# Substitutions in a nanobody against Arabidopsis MIRO3

The target was mitochondrial Rho GTPase 3 (MIRO3) from Arabidopsis thaliana. The site was a mostly helical surface, with hydrophobic side chains lying among charged ones.

Target sequence used: RKVVQCFVFGPKNAGKSALLNQFIGRSYDDDSNNNNGSTDEHYAVNMVKEPGVISDTDKTLVLKEVRIKDDGFMLSKEALAACDVAIFIYDSSDEYSWNRAVDMLAEVATIAKDSGYVFPCLMVAAKTDLDPFPVAIQESTRVTQDIGIDAPIPISSKLGDVSNLFRKILTAAEN

Starting nanobody (VHH, 120 residues): QLQLVESGGGLVQAGGSLRLSCTASGRTYAMGWFRQGPGKEREFVASISYSGGSTYYADSVKGRFTISRDNAKNTLYLQMNSLKSEDTAVYYCAASRSIYYSQWSDYDYWGKGTRVTVSS

Predicted complex (target, then binder):
Amino acid sequence: RKVVQCFVFGPKNAGKSALLNQFIGRSYDDDSNNNNGSTDEHYAVNMVKEPGVISDTDKTLVLKEVRIKDDGFMLSKEALAACDVAIFIYDSSDEYSWNRAVDMLAEVATIAKDSGYVFPCLMVAAKTDLDPFPVAIQESTRVTQDIGIDAPIPISSKLGDVSNLFRKILTAAEN
Amino acid sequence: QLQLVESGGGLVQAGGSLRLSCTASGRTYAMGWFRQGPGKEREFVASISYSGGSTYYADSVKGRFTISRDNAKNTLYLQMNSLKSEDTAVYYCAASRSIYYSQWSDYDYWGKGTRVTVSS
Repeated sequence: RKVVQCFVFGPKNAGKSALLNQFIGRSYDDDSNNNNGSTDEHYAVNMVKEPGVISDTDKTLVLKEVRIKDDGFMLSKEALAACDVAIFIYDSSDEYSWNRAVDMLAEVATIAKDSGYVFPCLMVAAKTDLDPFPVAIQESTRVTQDIGIDAPIPISSKLGDVSNLFRKILTAAEN
Repeated sequence: QLQLVESGGGLVQAGGSLRLSCTASGRTYAMGWFRQGPGKEREFVASISYSGGSTYYADSVKGRFTISRDNAKNTLYLQMNSLKSEDTAVYYCAASRSIYYSQWSDYDYWGKGTRVTVSS
């Protein structure tokens, strides 16, 4: 597999756009600020390689931000057919962000099951440089164990190191 | 094992309202209400996601019933308005061990039910 399609879900202000910008090293505004009328879908494309690994030198990762209007996704059920991995980003300092991310995961996973689509789902804890909401570690550990997915992958808005997340996305897509 | 206890059923005149409650003995994820009328199979009424952000309703109750939950109290609610004789049934609270909530088979835990009788 040479191209991996990763759908990026999460509530508003959880860090979806910031993640896409970090992935390509550019301002998010260059991709989303279209004066001719914008779509609510944003994406980022880059190559991901492991240094010194000859057998796996070229993998293209596409991160597609799924925008959320007040009462639903701006993504058709049919569009999920292209999804190789879904990630659900939440603000680790905000309990409501966590709750909404779990609801989005449940909705997407239910639609996928009912449509016959199979892809892994990952939780991503954003803004880990801030104080987590009370009981955040206990709650996220318990919920991810109960629903059968890995513990949330932490990322920090200040650290800028998201290479571990991208590696985990590619690994999930291969399994 | 998770226990679910319904309350709030009773006798009500057509056009009236009732509010059902279901208290869970522990943590729950997706939850729903089902009902079984006299001589009928158990049917879906409404379901609600983990945090309450997504709700689903059977066509027969849409616009009249509202499902909600209070996770601080481990309690699920069903507000039933504009009741009809066809709504007469035993109402069951259900909870899922998983995140899925669209199908009968997605629910693992069930209450004993509360009877609602709608008189004309």

Residues are numbered sequentially along each chain, not by an antibody scheme. Every structure and every effect on binding was computed, and none was measured. A script chose the substitutions, making each mutant from the running best.

## The charged rim and the hydrophobic patch

R27D+D106Q changed two charged binder residues. R27 had formed a salt bridge with target E139 and lain against R142, while D106 had paired with target K113. Predicted binding was greatly reduced, and the mutant could not be placed reliably on the target. Losing both salt bridges and bringing an acid near E139 was a plausible cause, though the two substitutions could not be separated.

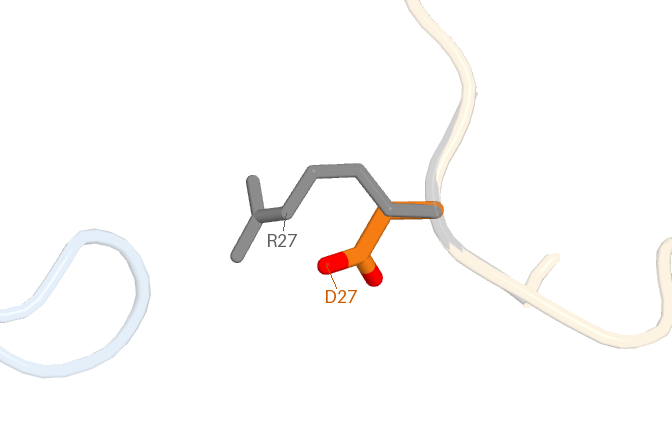
R27D, with the old binder overlaid on the new pose and no target residue near enough to draw; close-ups show old side chains in gray, new ones in orange and target residues in blue. Only one of the repeated predictions is pictured each time, with dashes for its possible hydrogen bonds; the text follows the consensus of the predictions, so the two can differ.

In S47T+I99L+W104F, only binder I99 had made steady contacts, against target L105, A106, A109 and I147. This mutant was predicted to bind better and became the running best. L99 reached target V102 instead of A109, binder Y101 left target A106, and T47 and F104 stayed out of steady contact. Leucine's different branching may have suited the hydrophobic patch, but its contribution was not isolated.

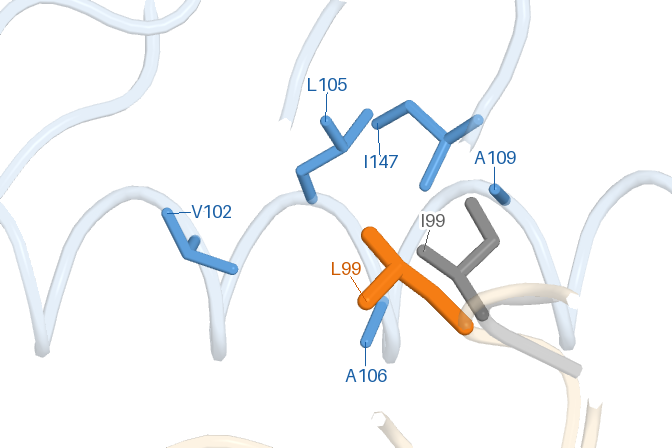
I99L with target V102, L105, A106, A109 and I147.

T47R+R97Q+F104H altered peripheral binder positions: R97 had grazed target D146, and the others had no lasting partner. Predicted binding was reduced. Q97 still only brushed D146, but elsewhere binder L99 lost target V102, Y101 regained A106, and Y50 and L99 added backbone hydrogen bonds to target D103 and T110, respectively. These mixed shifts did not explain the decline.

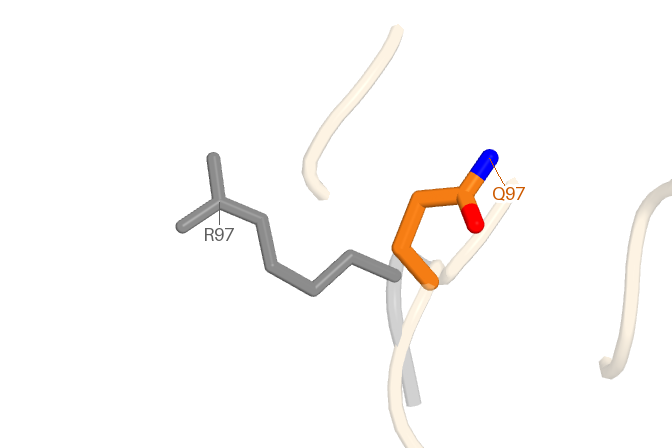
R97Q, with no target residue close enough to draw.

## Around target W98, D103 and E139

Y50F+R97Q removed the hydroxyl from binder Y50, which had hydrogen-bonded to target W98 and E139 and rested against V102 and V143. It also replaced the arginine skimming target D146. Predicted binding was essentially unchanged, so the mutant was not kept. F50 retained only V102, while binder Y29 gained target I147 and L99 lost V102. The hydroxyl's bonds apparently added little here, perhaps because they barely repaid the cost of displacing water.

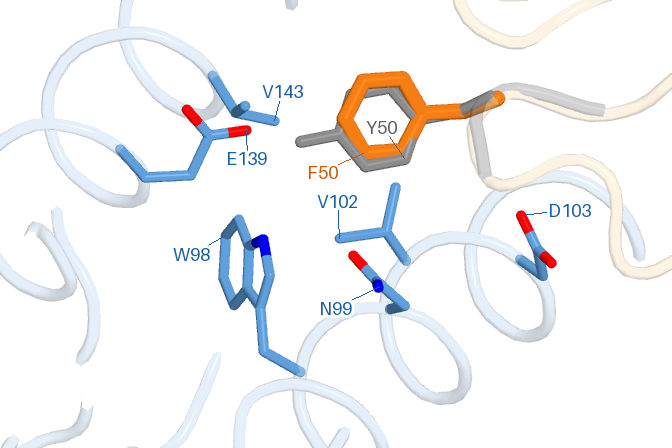
Y50F with target W98, N99, V102, D103, E139 and V143.

Y50L replaced the same tyrosine, with the same partners, by an aliphatic residue. The mutant was predicted to bind far worse. L50 touched target N99 and V102 and made a backbone hydrogen bond to D103. Binder R27 picked up target E95 and N99, while L99 lost V102 and Y101 lost T110. Since phenylalanine had been tolerated, an aromatic ring at position 50 probably helped seat the nanobody.

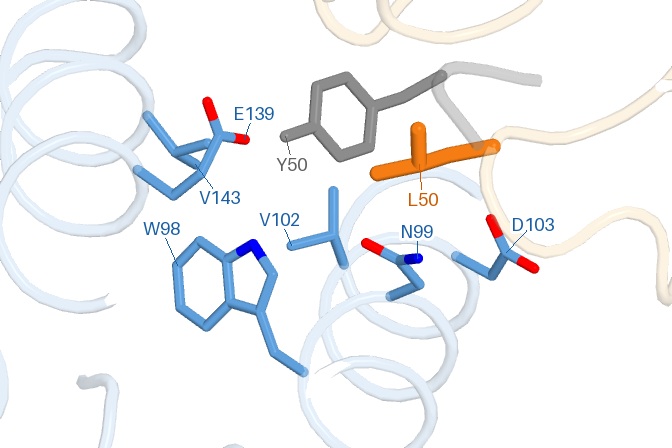
Y50L with target W98, N99, V102, D103, E139 and V143.

T47S+F104H changed two binder residues that had no steady hold on the target. Predicted binding was reduced. Neither replacement made a contact, so the interface offered no explanation. Both mutants containing H104 had fared worse, which cast suspicion on histidine without isolating it.

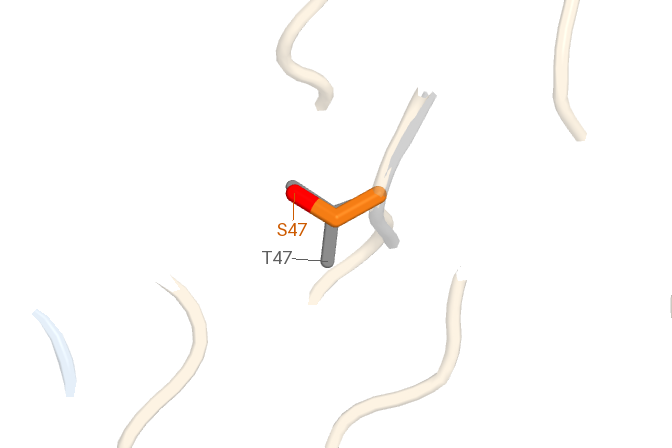
T47S, with no target residue close enough to draw.

Y50F+S51Y changed adjacent binder residues. Y50 had supplied the hydrogen bonds to target W98 and E139, while S51 had touched target N99 and bonded to D103. Predicted binding was improved, and both substitutions were carried forward. Y51 took over the bonds to W98 and E139, and its ring lay against W98, N99, V102 and D103. Binder F50, Y51 and G52 all made backbone hydrogen bonds to D103, and Y101 regained target A106. The larger side chain at 51 likely filled a surface that serine could not cover.

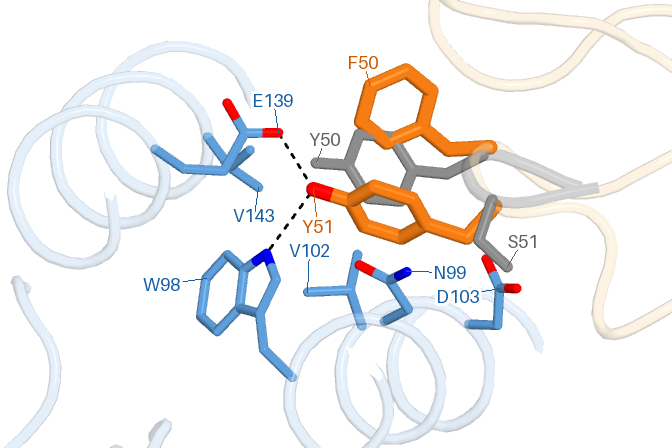
S51Y and Y50F with target W98, N99, V102, D103, E139 and V143.

F50Y+R97Q restored the hydroxyl at binder position 50, where F50 had a backbone bond to target D103, and replaced R97 at the edge of target D146. There was no appreciable change in predicted binding, and the running best stayed. Both contacts persisted, although binder Y101 lost target A106 and E107. With Y51 serving W98 and E139, a second hydroxyl seemed redundant, which pointed to S51Y as the source of the preceding gain.

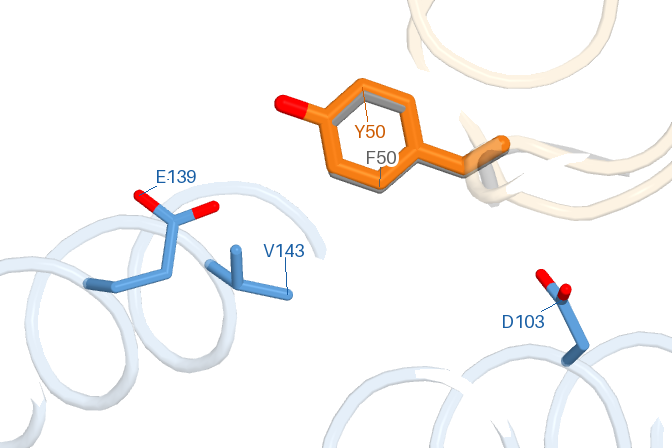
F50Y with target D103, E139 and V143.

## The periphery and target A106

A30M+F50Y+R97Q repeated that pair and enlarged binder A30, which had lacked a steady contact. This combination was predicted to bind worse. M30 found no partner, Y50 kept its backbone bond, and Q97 no longer reached target D146. Binder Y101 gained a backbone bond to target T110, but Y29 lost V143, and the salt bridge from binder D106 to target K113 disappeared. As the pair alone had been neutral, poorly accommodated methionine bulk was the likely cost.

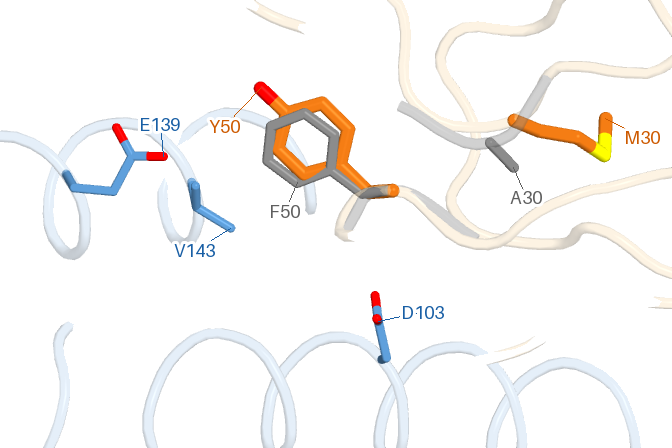
F50Y and A30M with target D103, E139 and V143.

A30M+R97Q left F50 alone, changing only the noncontacting alanine and the arginine beside target D146. Predicted binding was again reduced. M30 remained without a partner, while binder Y100 lost target T110 and Y101 lost A106 and E107. In this background, methionine seemed to disturb existing packing without adding any.

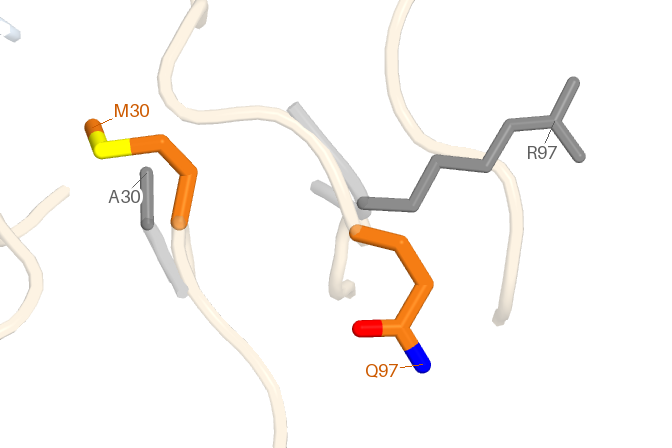
R97Q and A30M, with no target residue close enough to draw.

G26E+F50Y replaced a binder glycine with no stable contact and the phenylalanine whose backbone bonded to target D103. Predicted binding was about the same, and neither substitution was kept. E26 stayed free, and Y50 preserved the backbone bond. Binder Y56 and Y101 both gained hydrogen bonds to target E107, a reminder that extra polar contacts need not improve a prediction.

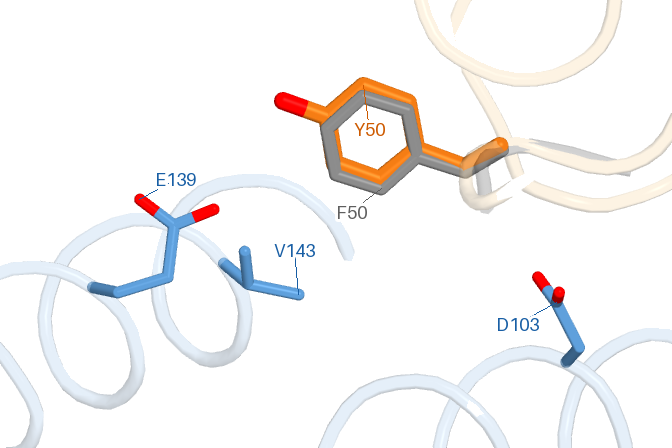
F50Y with target D103, E139 and V143.

Of the binder residues replaced in A30M+T47R+F50Y+Y109S, only F50 had a steady contact, its backbone bond to target D103. The mutant left predicted binding roughly unchanged and was set aside. This time M30 settled against target A106. Binder L99 gained target A109 and a backbone bond to T110, while Y101 lost E107. R47 and S109 made no lasting contacts, but one or both may have helped accommodate methionine indirectly.

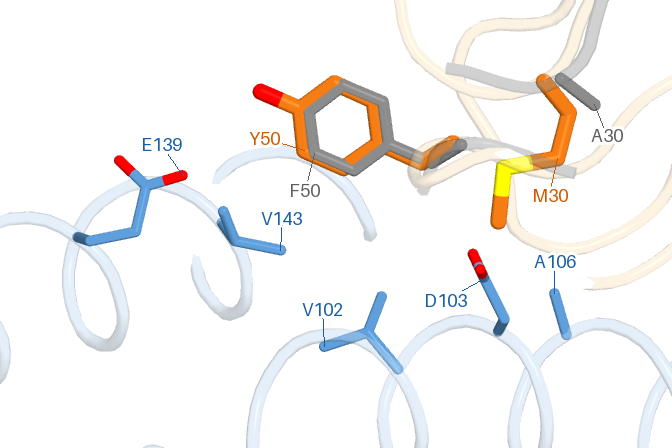
F50Y and A30M with target V102, D103, A106, E139 and V143.

A30M+T47R+R97Q+F104P changed binder residues whose only contact had been R97's light touch on target D146. Predicted binding was improved, making this the running best. M30 met target A106, R47 grazed T110, Q97 brushed D146 and I147, and P104 had no steady partner. Binder L99 exchanged A106 for A109 and a backbone bond to T110. Binder S54 replaced Y101 against target E107, and Y100 lost T110.

M30 had reached A106 only in mutants carrying R47, suggesting that the two cooperated, and proline may have restrained its loop. No single substitution could take the credit, and three had already appeared in mutants predicted to bind worse.

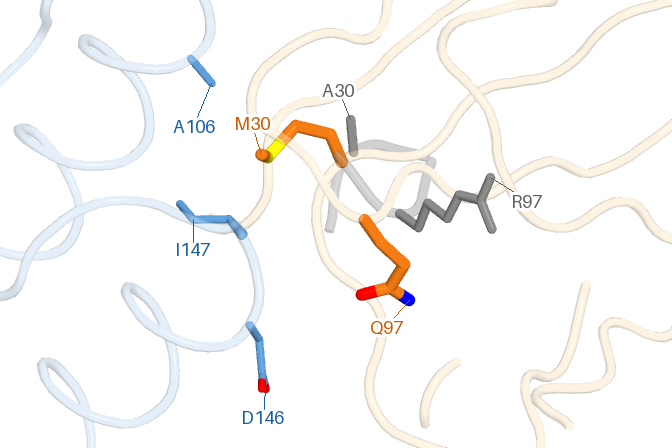
A30M and R97Q with target A106, D146 and I147.

## Packing near target V102 and L105

M30A+Y51W+Y109S removed binder M30 from target A106 and replaced Y51, which had bonded to target W98 and E139 and covered V102. Binder Y109 had no steady contact. Predicted binding was sharply reduced. W51 kept N99 and D103 but lost W98, V102 and E139, and A30 had no partner. Binder R47 gained a salt bridge to target D114 and F50 gained packing, while Y29 and L99 lost contacts. Tryptophan probably could not reproduce tyrosine's fit and hydroxyl position, although the other substitutions may have contributed.

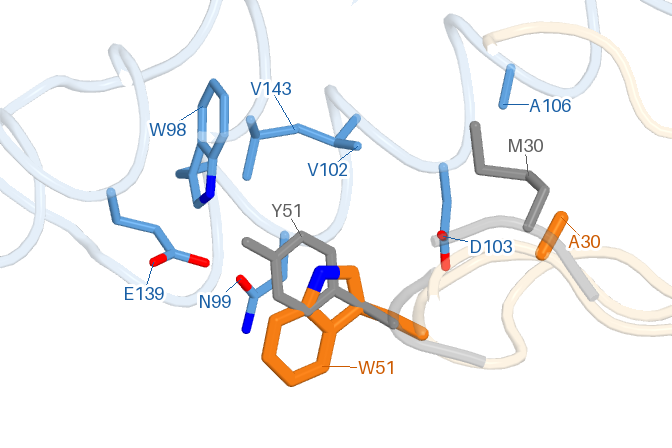
Y51W and M30A with target W98, N99, V102, D103, A106, E139 and V143.

M30A+L99F+Y109S made the same changes at 30 and 109 and enlarged binder L99, which had touched target L105, A109 and I149 and made a backbone bond to T110. It was predicted to bind worse. F99 lay against V102, L105, A106 and I147 without that bond. Binder Y29 lost target V143 and I147, and Y56 replaced S54 at target E107. The ring may have crowded Y29, but losing M30 could also explain the result. The decline was smaller than with Y51W, suggesting that tryptophan at 51 was the costlier substitution.

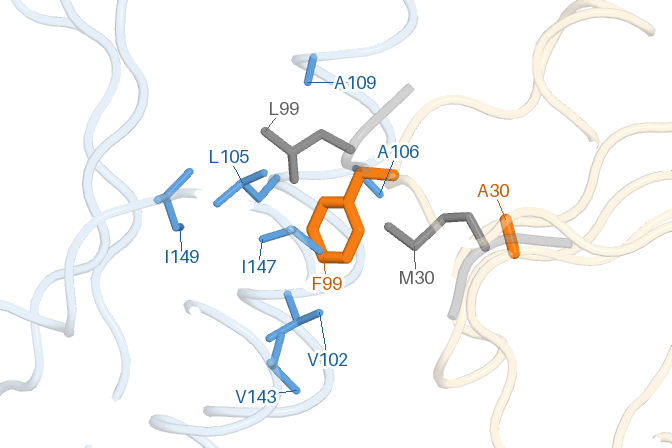
L99F and M30A with target V102, L105, A106, A109, V143, I147 and I149.

## The whole interface

The best design overall carried A30M+S47R+Y50F+S51Y+R97Q+I99L+W104P relative to the starting nanobody, and was predicted to bind far better than it.

Final sequence: QLQLVESGGGLVQAGGSLRLSCTASGRTYMMGWFRQGPGKEREFVARISFYGGSTYYADSVKGRFTISRDNAKNTLYLQMNSLKSEDTAVYYCAASQSLYYSQPSDYDYWGKGTRVTVSS

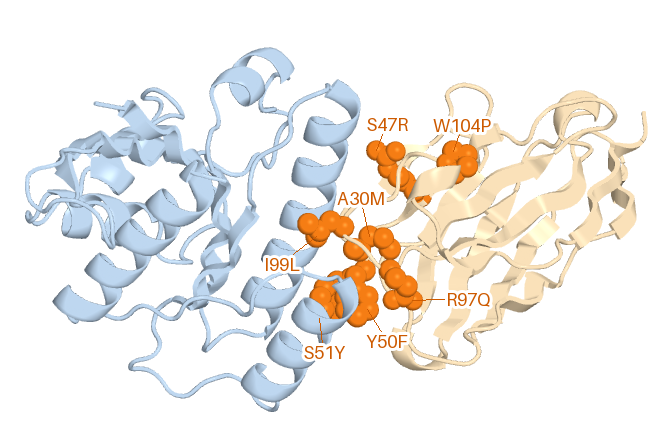
The final complex, with the target in pale blue, the binder in pale orange and side chains that differ from the start as orange spheres.

The predictions favored a binder with phenylalanine or tyrosine at 50 and tyrosine at 51 reaching target W98 and E139, while that loop's backbone held target D103. On the hydrophobic patch, they favored binder L99 alongside the unvaried Y29, Y100 and Y101. Methionine at 30, against target A106, was favored only in combination with R47, Q97 and P104. At the rim, the best design retained complementary charges, binder R27 for target E139 and binder D106 for target K113.

The predictions argued most strongly against removing both rim salt bridges, placing leucine at 50, and using the combination containing tryptophan at 51. Combinations with phenylalanine at 99, histidine at 104, or methionine at 30 without arginine at 47 were also disfavored.